Student: The target is a DUF1905 domain-containing protein from Sphingomonadales: MTDMVEATVPLTCWRGDRGTYHLVVITGETADAIAMHARLHRLEYGRQRGFGSVKVIARIGETQWKTSVFPQNKSAPSSSEAVGPQEREWVLLVSKKVMRAEDLAEGDEVRLELELI

The starting nanobody, numbered sequentially, is: EVQLVESGGRLVRTGGSLRLSCAASGFTIDDYTMGWFRQAPGKEREVVAAILVAIGLSWHADFVKGRFTISRDNAKNTVYLQMNSLKPEDTAVYYCAAARASDYSGDPDYWGQGTQVTVSS

Structure prediction before any mutation:
């Protein structure tokens, strides 16, 4: 019930070898909340989900869909002094279908709501 | 037909290194999350590392802590797992897996046959 988070983030474009992908990068306090949810889920059930992603119900404007946010390991010293969860980032891919439904374009600030599952 | 073919698993001594390969056919890896899982006898299969191939974003399980590195070679349609500083507890069958990057599930759609890694004391 308290696993709802929000972020306002820019929609960015990433060019891969074979095409262009649209995504948002979630940082800061929202990213920390997602990391805590993932940690608590692992402790409670004793295992990670899938590829280590967090399943979410995402909403932008009037469009809601099920998806996952994927972790990104930040560069860190090789020492055990790794910085805390606030350095963890999460990536959410935004499909062309969602972009068309909400009339989104690269560079738009997107108000994203996530229900963490 | 979709296939994932792992190779490179073998017996190595503690402290050794190994590089696993996963060659994909029937699809291009660019649109996929690719990853490595392992399963030791009597244990559940667990994720080792994964990569969103299109953007090069990768992550690794805490238990590998800098010893393993996932990478990709889009030209060869292949992902790799570089395994350094191997320990006996790394002994397992290692599986390559794939899921469409845009899918909700985050769970693999395709699996390879597995390749055995055995680390001796």
């Amino acid at each position: 019930m308290t696993d709802m988070v929000e972020a306002t983030v820019p929609l960015t474009c990433w060019r891969g070898d074979r095409g262009t992908y649209h995504l948002v990068v979630i940082t800061g306090e929202t990213a920390d909340a997602i990391a805590m949810h993932a940690r608590l889920h692992r402790l409670e059930y004793g295992r990670q989900r899938g590829f280590g992603s967090v399943k979410v119900i995402a909403r932008i404007g009037e469009t809601q869909w099920k998806t996952s946010v994927f972790p990104q390991n930040k560069s860190a010293p090789s020492s055990s002094e790794a910085v805390g969860p606030q350095e963890r980032e999460w990536v959410l891919l935004v499909s062309k279908k969602v972009m068309r439904a909400e009339d989104l374009a690269e560079g738009d600030e997107v108000r994203l709501e996530l229900e963490l599952i | 037909e979709v296939q994932l073919v792992e190779s490179g698993g073998r017996l190595v001594r503690t402290g050794g290194s190994l590089r696993l390969s996963c060659a994909a056919s029937g699809f291009t890896i660019d649109d996929y999350t690719m990853g490595w899982f392992r399963q030791a006898p009597g244990k559940e299969r667990e994720v080792v590392a994964a990569i969103l191939v299109a953007i090069g974003l990768s992550w690794h399980a805490d238990f590998v802590k800098g010893r393993f590195t996932i990478s990709r070679d889009n030209a060869k349609n292949t992902v790799y797992l570089q395994m350094n500083s191997l320990k006996p507890e790394d002994t397992a069958v290692y599986y390559c897996a794939a899921a469409r990057a845009s899918d909700y599930s985050g769970d693999p759609d395709y699996w390879g046959q597995g390749t055995q890694v055995t680390v001796s004391s």

Tutor: All structures and binding effects here are computed, not measured.

Student: What does p.Thr28Asp + p.Gly35Ser + p.Ala99Val + p.Gly106Pro do?

Tutor: It underperforms badly in silico, leaving no reliable model of the complex. In the parent sequence, binder Ala99 touches target Phe51, and binder Gly106 hydrogen-bonds to it, backbone to backbone. Proline's rigid backbone may disrupt that bond, but no mutation is isolated.

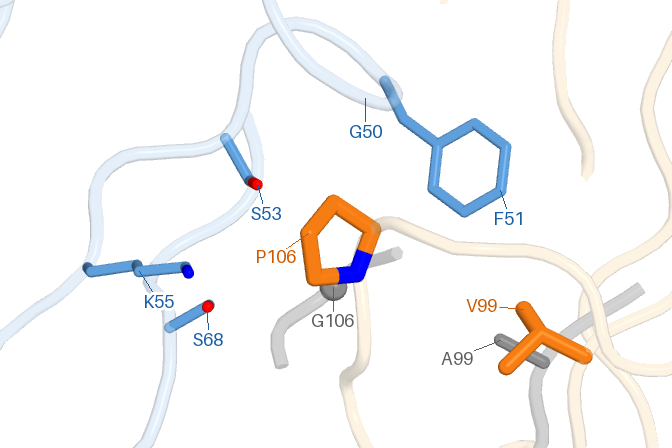
Mutations p.Gly106Pro + p.Ala99Val (old side chains gray, new orange) with target Gly50, Phe51 and Ser53 (blue). Throughout, dashed lines are the polar contacts of just the one model drawn; the description keeps to bonds found in a majority of the models.

Student: And p.Ala97Phe + p.Tyr104Trp?

Tutor: Predicted binding is much weaker, and the new contacts are uncertain. Binder Ala97 originally meets target Phe51, while Tyr104, also in CDR3, lies against target Lys55, Lys66, Thr67 and Ile117. Either replacement may be too bulky.

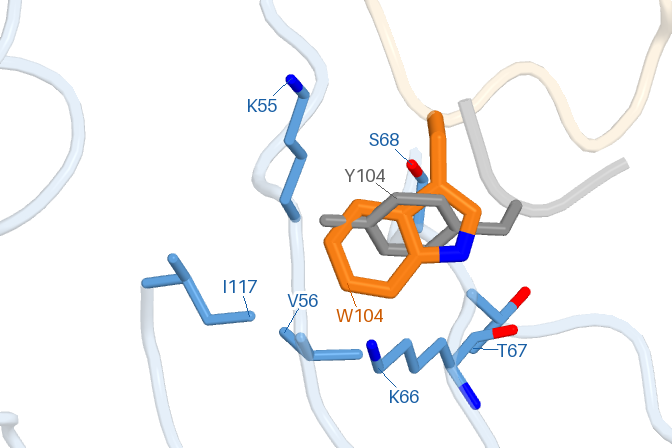
Mutation p.Tyr104Trp with target Lys55, Lys66, Thr67 and Ile117.

Student: What about p.Gly35Ser + p.Tyr104Arg + p.Ser105Met?

Tutor: This variant is predicted to bind far worse and cannot be placed reliably. Target Lys55 and Lys66, which contact the original tyrosine, might repel arginine.

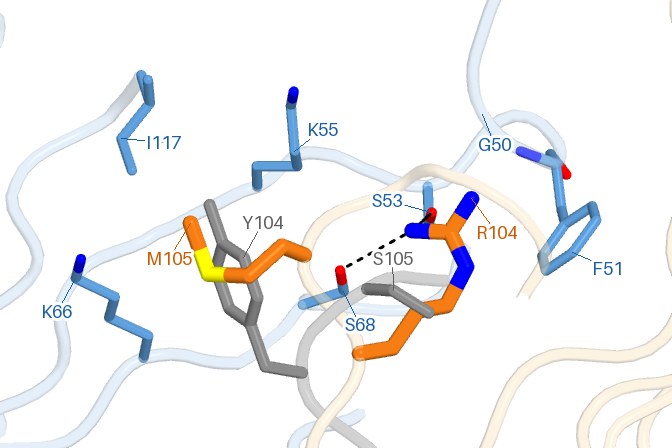
Mutations p.Tyr104Arg + p.Ser105Met with target Lys55 and Lys66.

Student: How does p.Trp59Met + p.Ala101Ile fare?

Tutor: Predicted binding is about unchanged. In CDR2, Trp59 contacts target Phe51, Phe70 and Pro71 and hydrogen-bonds to Phe51's backbone; methionine meets only target Pro71 and Arg88. Added contacts, including binder Ile101 against target Leu93, may compensate.

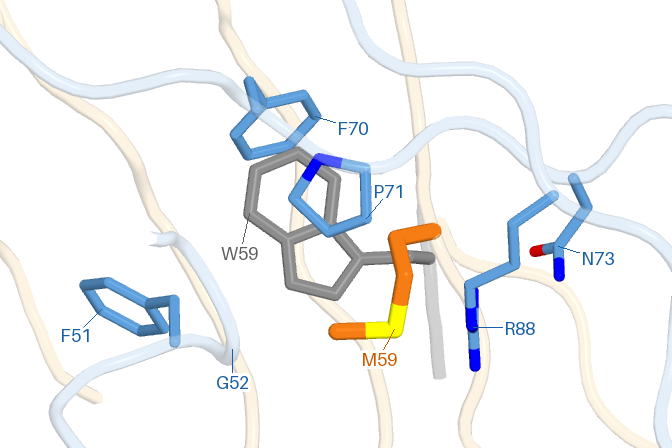
Mutation p.Trp59Met with target Phe51, Phe70, Pro71 and Arg88.

Student: And p.Asp30Ser + p.Ala99Leu + p.Asp103Asn + p.Pro108Ala?

Tutor: It roughly ties in silico. CDR1 position 30 trades a salt bridge with target Arg18 for a hydrogen bond to target Asp17. Binder positions 99 and 108 still touch target Phe51, suggesting some latitude in size.

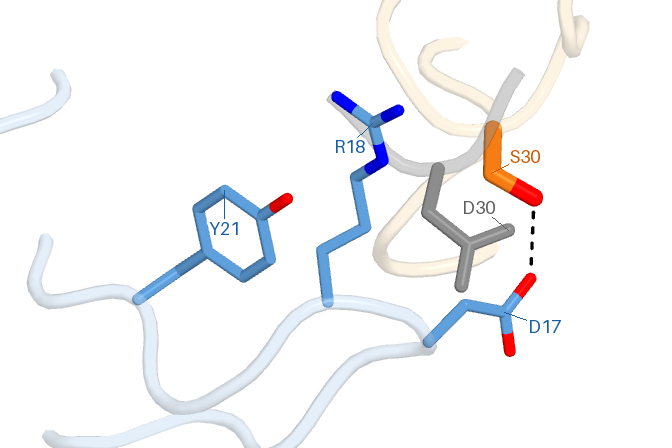
Mutation p.Asp30Ser with target Asp17, Arg18 and Tyr21.

Student: What happens with p.Leu57Phe + p.Ala98Lys + p.Tyr104Pro + p.Asp107Leu?

Tutor: Predicted binding hardly shifts, so the start remains the parent sequence. Proline only grazes the tyrosine's site, but binder Phe57 adds target Trp14 and binder Leu107 reaches target Arg49, perhaps offsetting the loss.

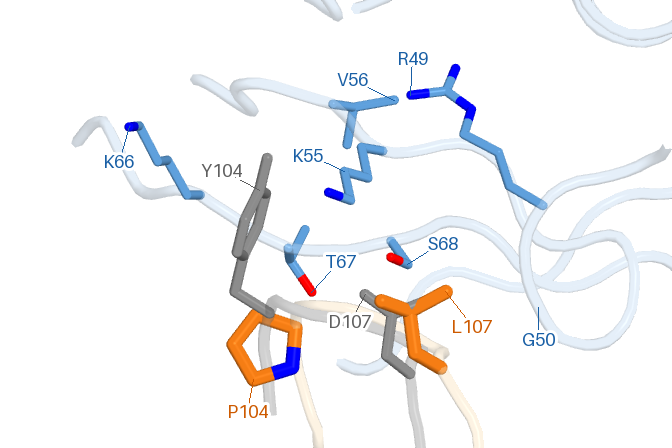
Mutations p.Tyr104Pro + p.Asp107Leu with target Arg49, Lys55 and Lys66.

Student: And p.Ala54Glu + p.Tyr104Phe?

Tutor: It outperforms in silico and becomes the parent sequence. Where alanine simply touches target Tyr21, Glu54 in CDR2 hydrogen-bonds to it and reaches target Arg18, a plausible partner for an acid. Binder Phe104 stays against target Lys66 and Thr67, and its backbone bonds to target Lys55. Either mutation could be responsible.

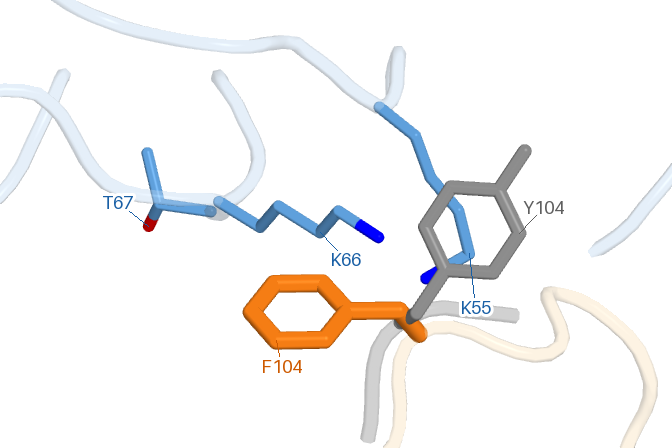
Mutation p.Tyr104Phe, with the old binder overlaid on the new pose, beside target Lys55, Lys66 and Thr67.

Student: What about p.Ala99Lys + p.Phe104Tyr + p.Gly106Asp?

Tutor: Together they are predicted to strengthen binding, and they carry forward. Binder Asp106 forms a salt bridge with target Arg49, which glycine cannot. The restored tyrosine hydrogen-bonds to target Val56's backbone, presumably through its hydroxyl, while binder Lys99 keeps the contact with target Phe51.

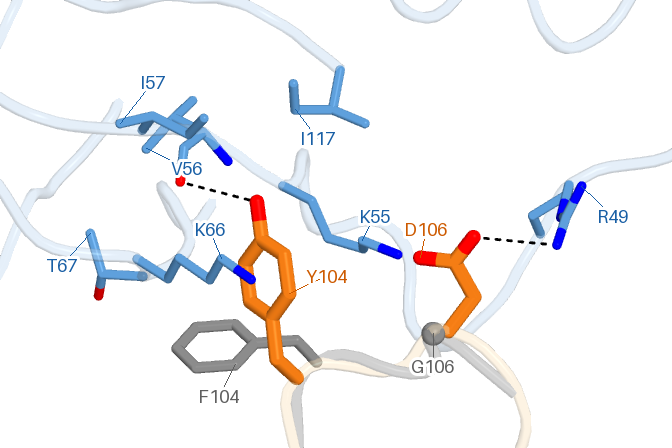
Mutations p.Phe104Tyr + p.Gly106Asp with target Arg49, Lys55 and Val56.

Student: And p.Leu52Ile + p.Ala101Leu + p.Asp103Arg + p.Asp107Glu?

Tutor: Predicted binding is stronger, making this the parent sequence. Binder Ile52 retains target Phe70, and binder Leu101 now reaches that ring too. The added hydrophobic contact may outweigh the salt bridge lost between binder position 107 and target Arg47. Binder Arg103 finds no stable partner.

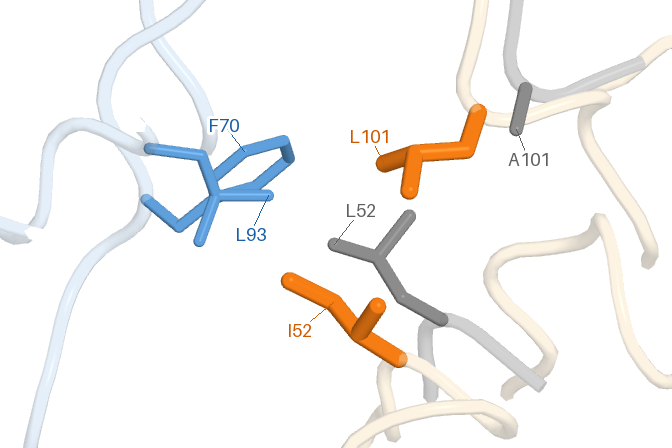
Mutations p.Leu52Ile + p.Ala101Leu with target Phe70 and Leu93.

Student: How does p.Ser58Phe + p.Trp59Leu + p.Glu107Tyr compare?

Tutor: It is predicted to bind much worse. Binder Leu59 keeps target Pro71 but loses Phe51, Phe70 and the tryptophan's hydrogen bond. That is a plausible cause, though the methionine variant tolerates similar losses. Binder Phe58 only brushes target Gln72, and binder Tyr107 rests against target Arg49.

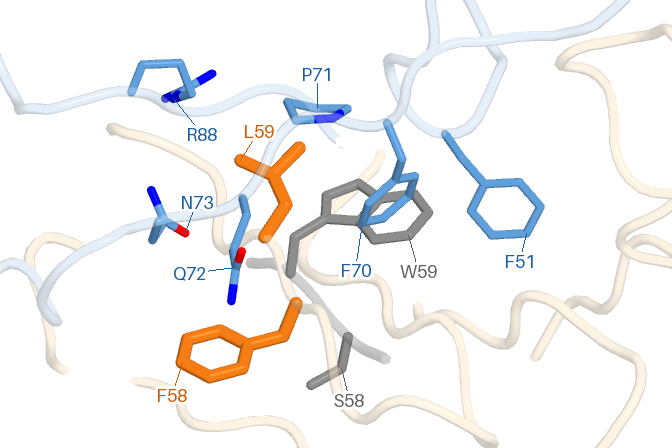
Mutations p.Trp59Leu + p.Ser58Phe with target Phe51, Phe70, Pro71 and Gln72.

Student: And p.Ser58Asp + p.Tyr104Lys?

Tutor: The pair is predicted to weaken binding greatly. Lysine gives up the tyrosine's packing and its bond to target Val56, and brings positive charge near target Lys55. Binder position 58 has no lasting contact before or after.

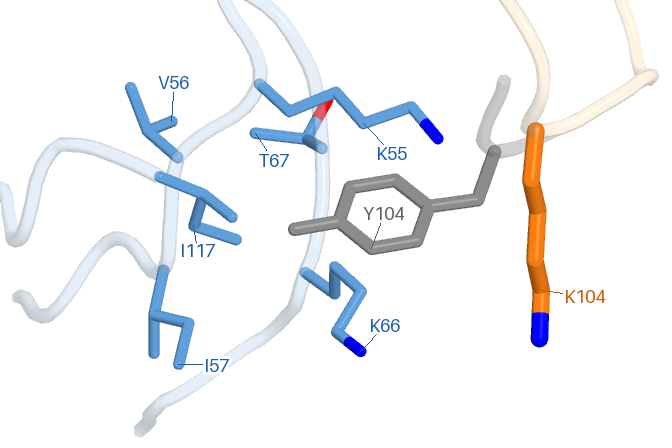
Mutation p.Tyr104Lys with target Lys55, Val56 and Lys66.

Student: What about p.Asp31Asn + p.Tyr104Lys?

Tutor: It also underperforms sharply in silico. Binder position 31 loses only a glancing contact with target Arg18. Both lysine variants lose the tyrosine's interactions and separate binder Leu101 from target Phe70, which points to their shared mutation.

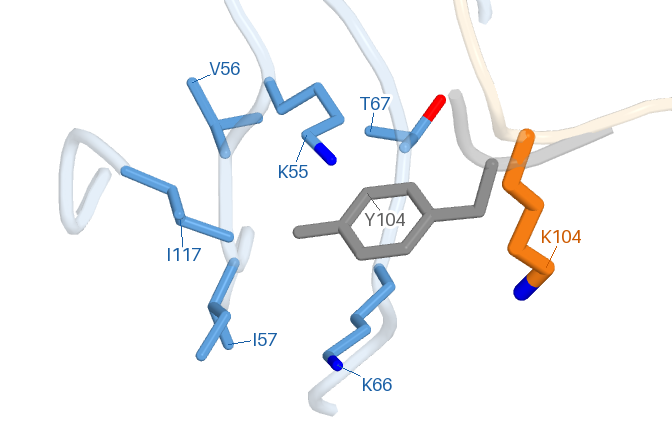
Mutation p.Tyr104Lys with target Lys55, Lys66 and Thr67.

Student: And p.Ile55Tyr + p.Trp59Leu + p.Lys99Met?

Tutor: Predicted binding is far weaker, with no dependable structure to explain it. Binder Ile55 sits against target Trp14, Tyr21 and Leu93, where tyrosine might be crowded, and leucine again replaces the binder's tryptophan.

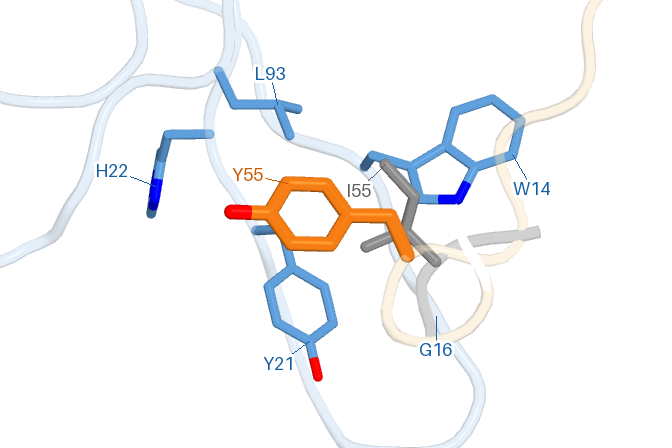
Mutation p.Ile55Tyr with target Trp14, Tyr21 and Leu93.

Student: What does p.Asp31Gly + p.Thr33Ser + p.Tyr104Arg do?

Tutor: It underperforms heavily in silico. Binder Ser33 still meets target Phe51, but binder Arg104 holds none of the tyrosine's contacts. Since a variant with proline there is tolerated, charge repulsion seems a better explanation than ring loss alone.

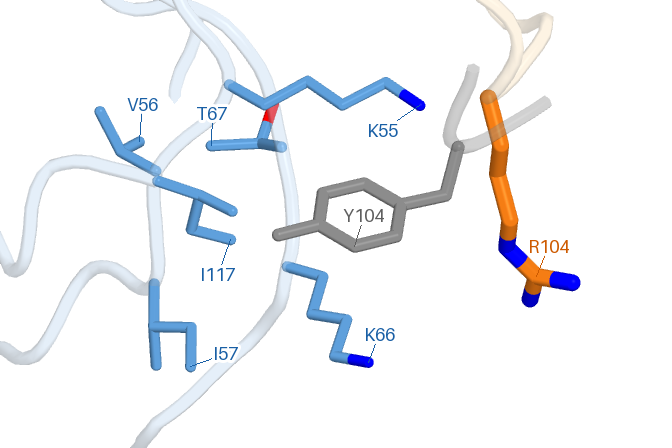
Mutation p.Tyr104Arg with target Lys55, Val56 and Lys66.

Student: And p.Asp30Ser + p.Glu54Ser + p.Ser58Ala?

Tutor: It is predicted to bind about equally well and is not kept. The binder loses Asp30's salt bridge to target Arg18 and Glu54's hydrogen bond to target Tyr21. A backbone bond between binder Ser54 and target Asp17 may compensate.

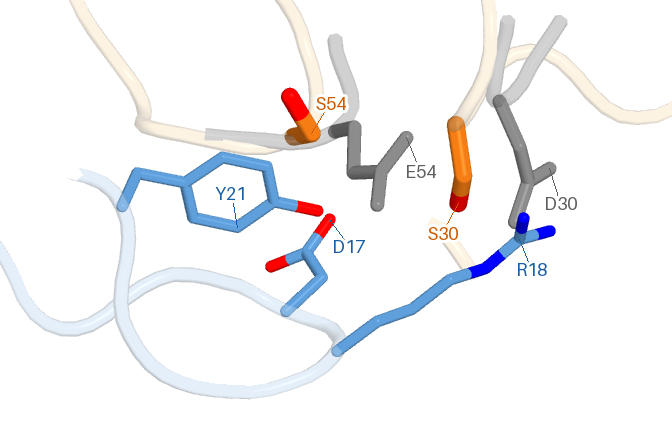
Mutations p.Glu54Ser + p.Asp30Ser with target Asp17, Arg18 and Tyr21.

Student: How about p.Asp30Ser + p.Thr33Val + p.Asp109Glu?

Tutor: This variant is predicted to bind better and is kept. In CDR1, Val33 swaps threonine's hydroxyl for a methyl, which may suit target Phe51. Binder Ser30 touches target Arg18 without the salt bridge, binder Glu109 has no steady partner, and binder Glu54 gains a bond to target Asp17's backbone. The contributions cannot be separated.

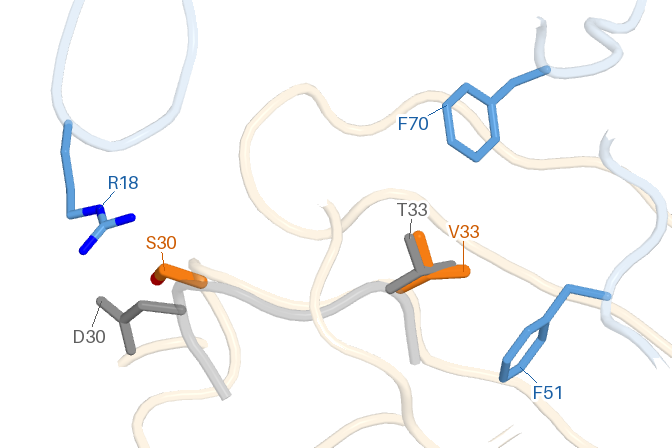
Mutations p.Thr33Val + p.Asp30Ser with target Arg18, Phe51 and Phe70.

Student: Which design is best overall?

Tutor: That last variant, which is predicted to bind far better than the start: EVQLVESGGRLVRTGGSLRLSCAASGFTISDYVMGWFRQAPGKEREVVAAIIVEIGLSWHADFVKGRFTISRDNAKNTVYLQMNSLKPEDTAVYYCAAKRLSRYSDEPEYWGQGTQVTVSS

It carries p.Asp30Ser + p.Thr33Val + p.Leu52Ile + p.Ala54Glu + p.Ala99Lys + p.Ala101Leu + p.Asp103Arg + p.Gly106Asp + p.Asp107Glu + p.Asp109Glu, and its interface is modelled with confidence.

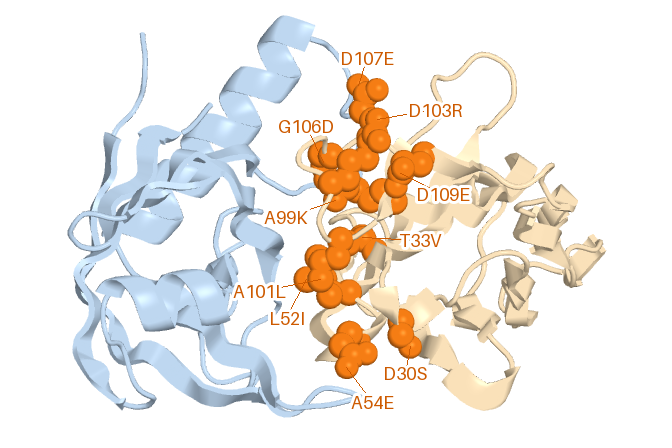
The final complex, with the target pale blue, the binder pale orange and side chains changed from the start as orange spheres.

Student: So what does this target want from a binder?

Tutor: The predictions favor a largely nonpolar enclosure for target Phe51, built from binder Val33, Phe37, Val47, Ala50, Trp59, Ala97 and Pro108, with Lys99 alongside. They also favor hydrophobic binder residues at 52, 59 and 101 against target Phe70, and isoleucine at 55 against target Trp14 and Tyr21.

Around that core, they favor acids: binder Asp31 and Glu54 pair with target Arg18, and binder Glu46, Glu107 and Asp62 with target Arg47, Arg49 and Arg88, respectively. Binder Asp106 ends up hydrogen-bonding to the target loop from Phe51 to Ser53, while binder Tyr104 lies against target Lys55 and Lys66 and bonds to target Val56's backbone.

Above all, the predictions argue against lysine or arginine at binder position 104. Leucine at 59, proline at 106 and larger rings at 55, 97 or 104 are also suspect, though each appears only alongside other mutations.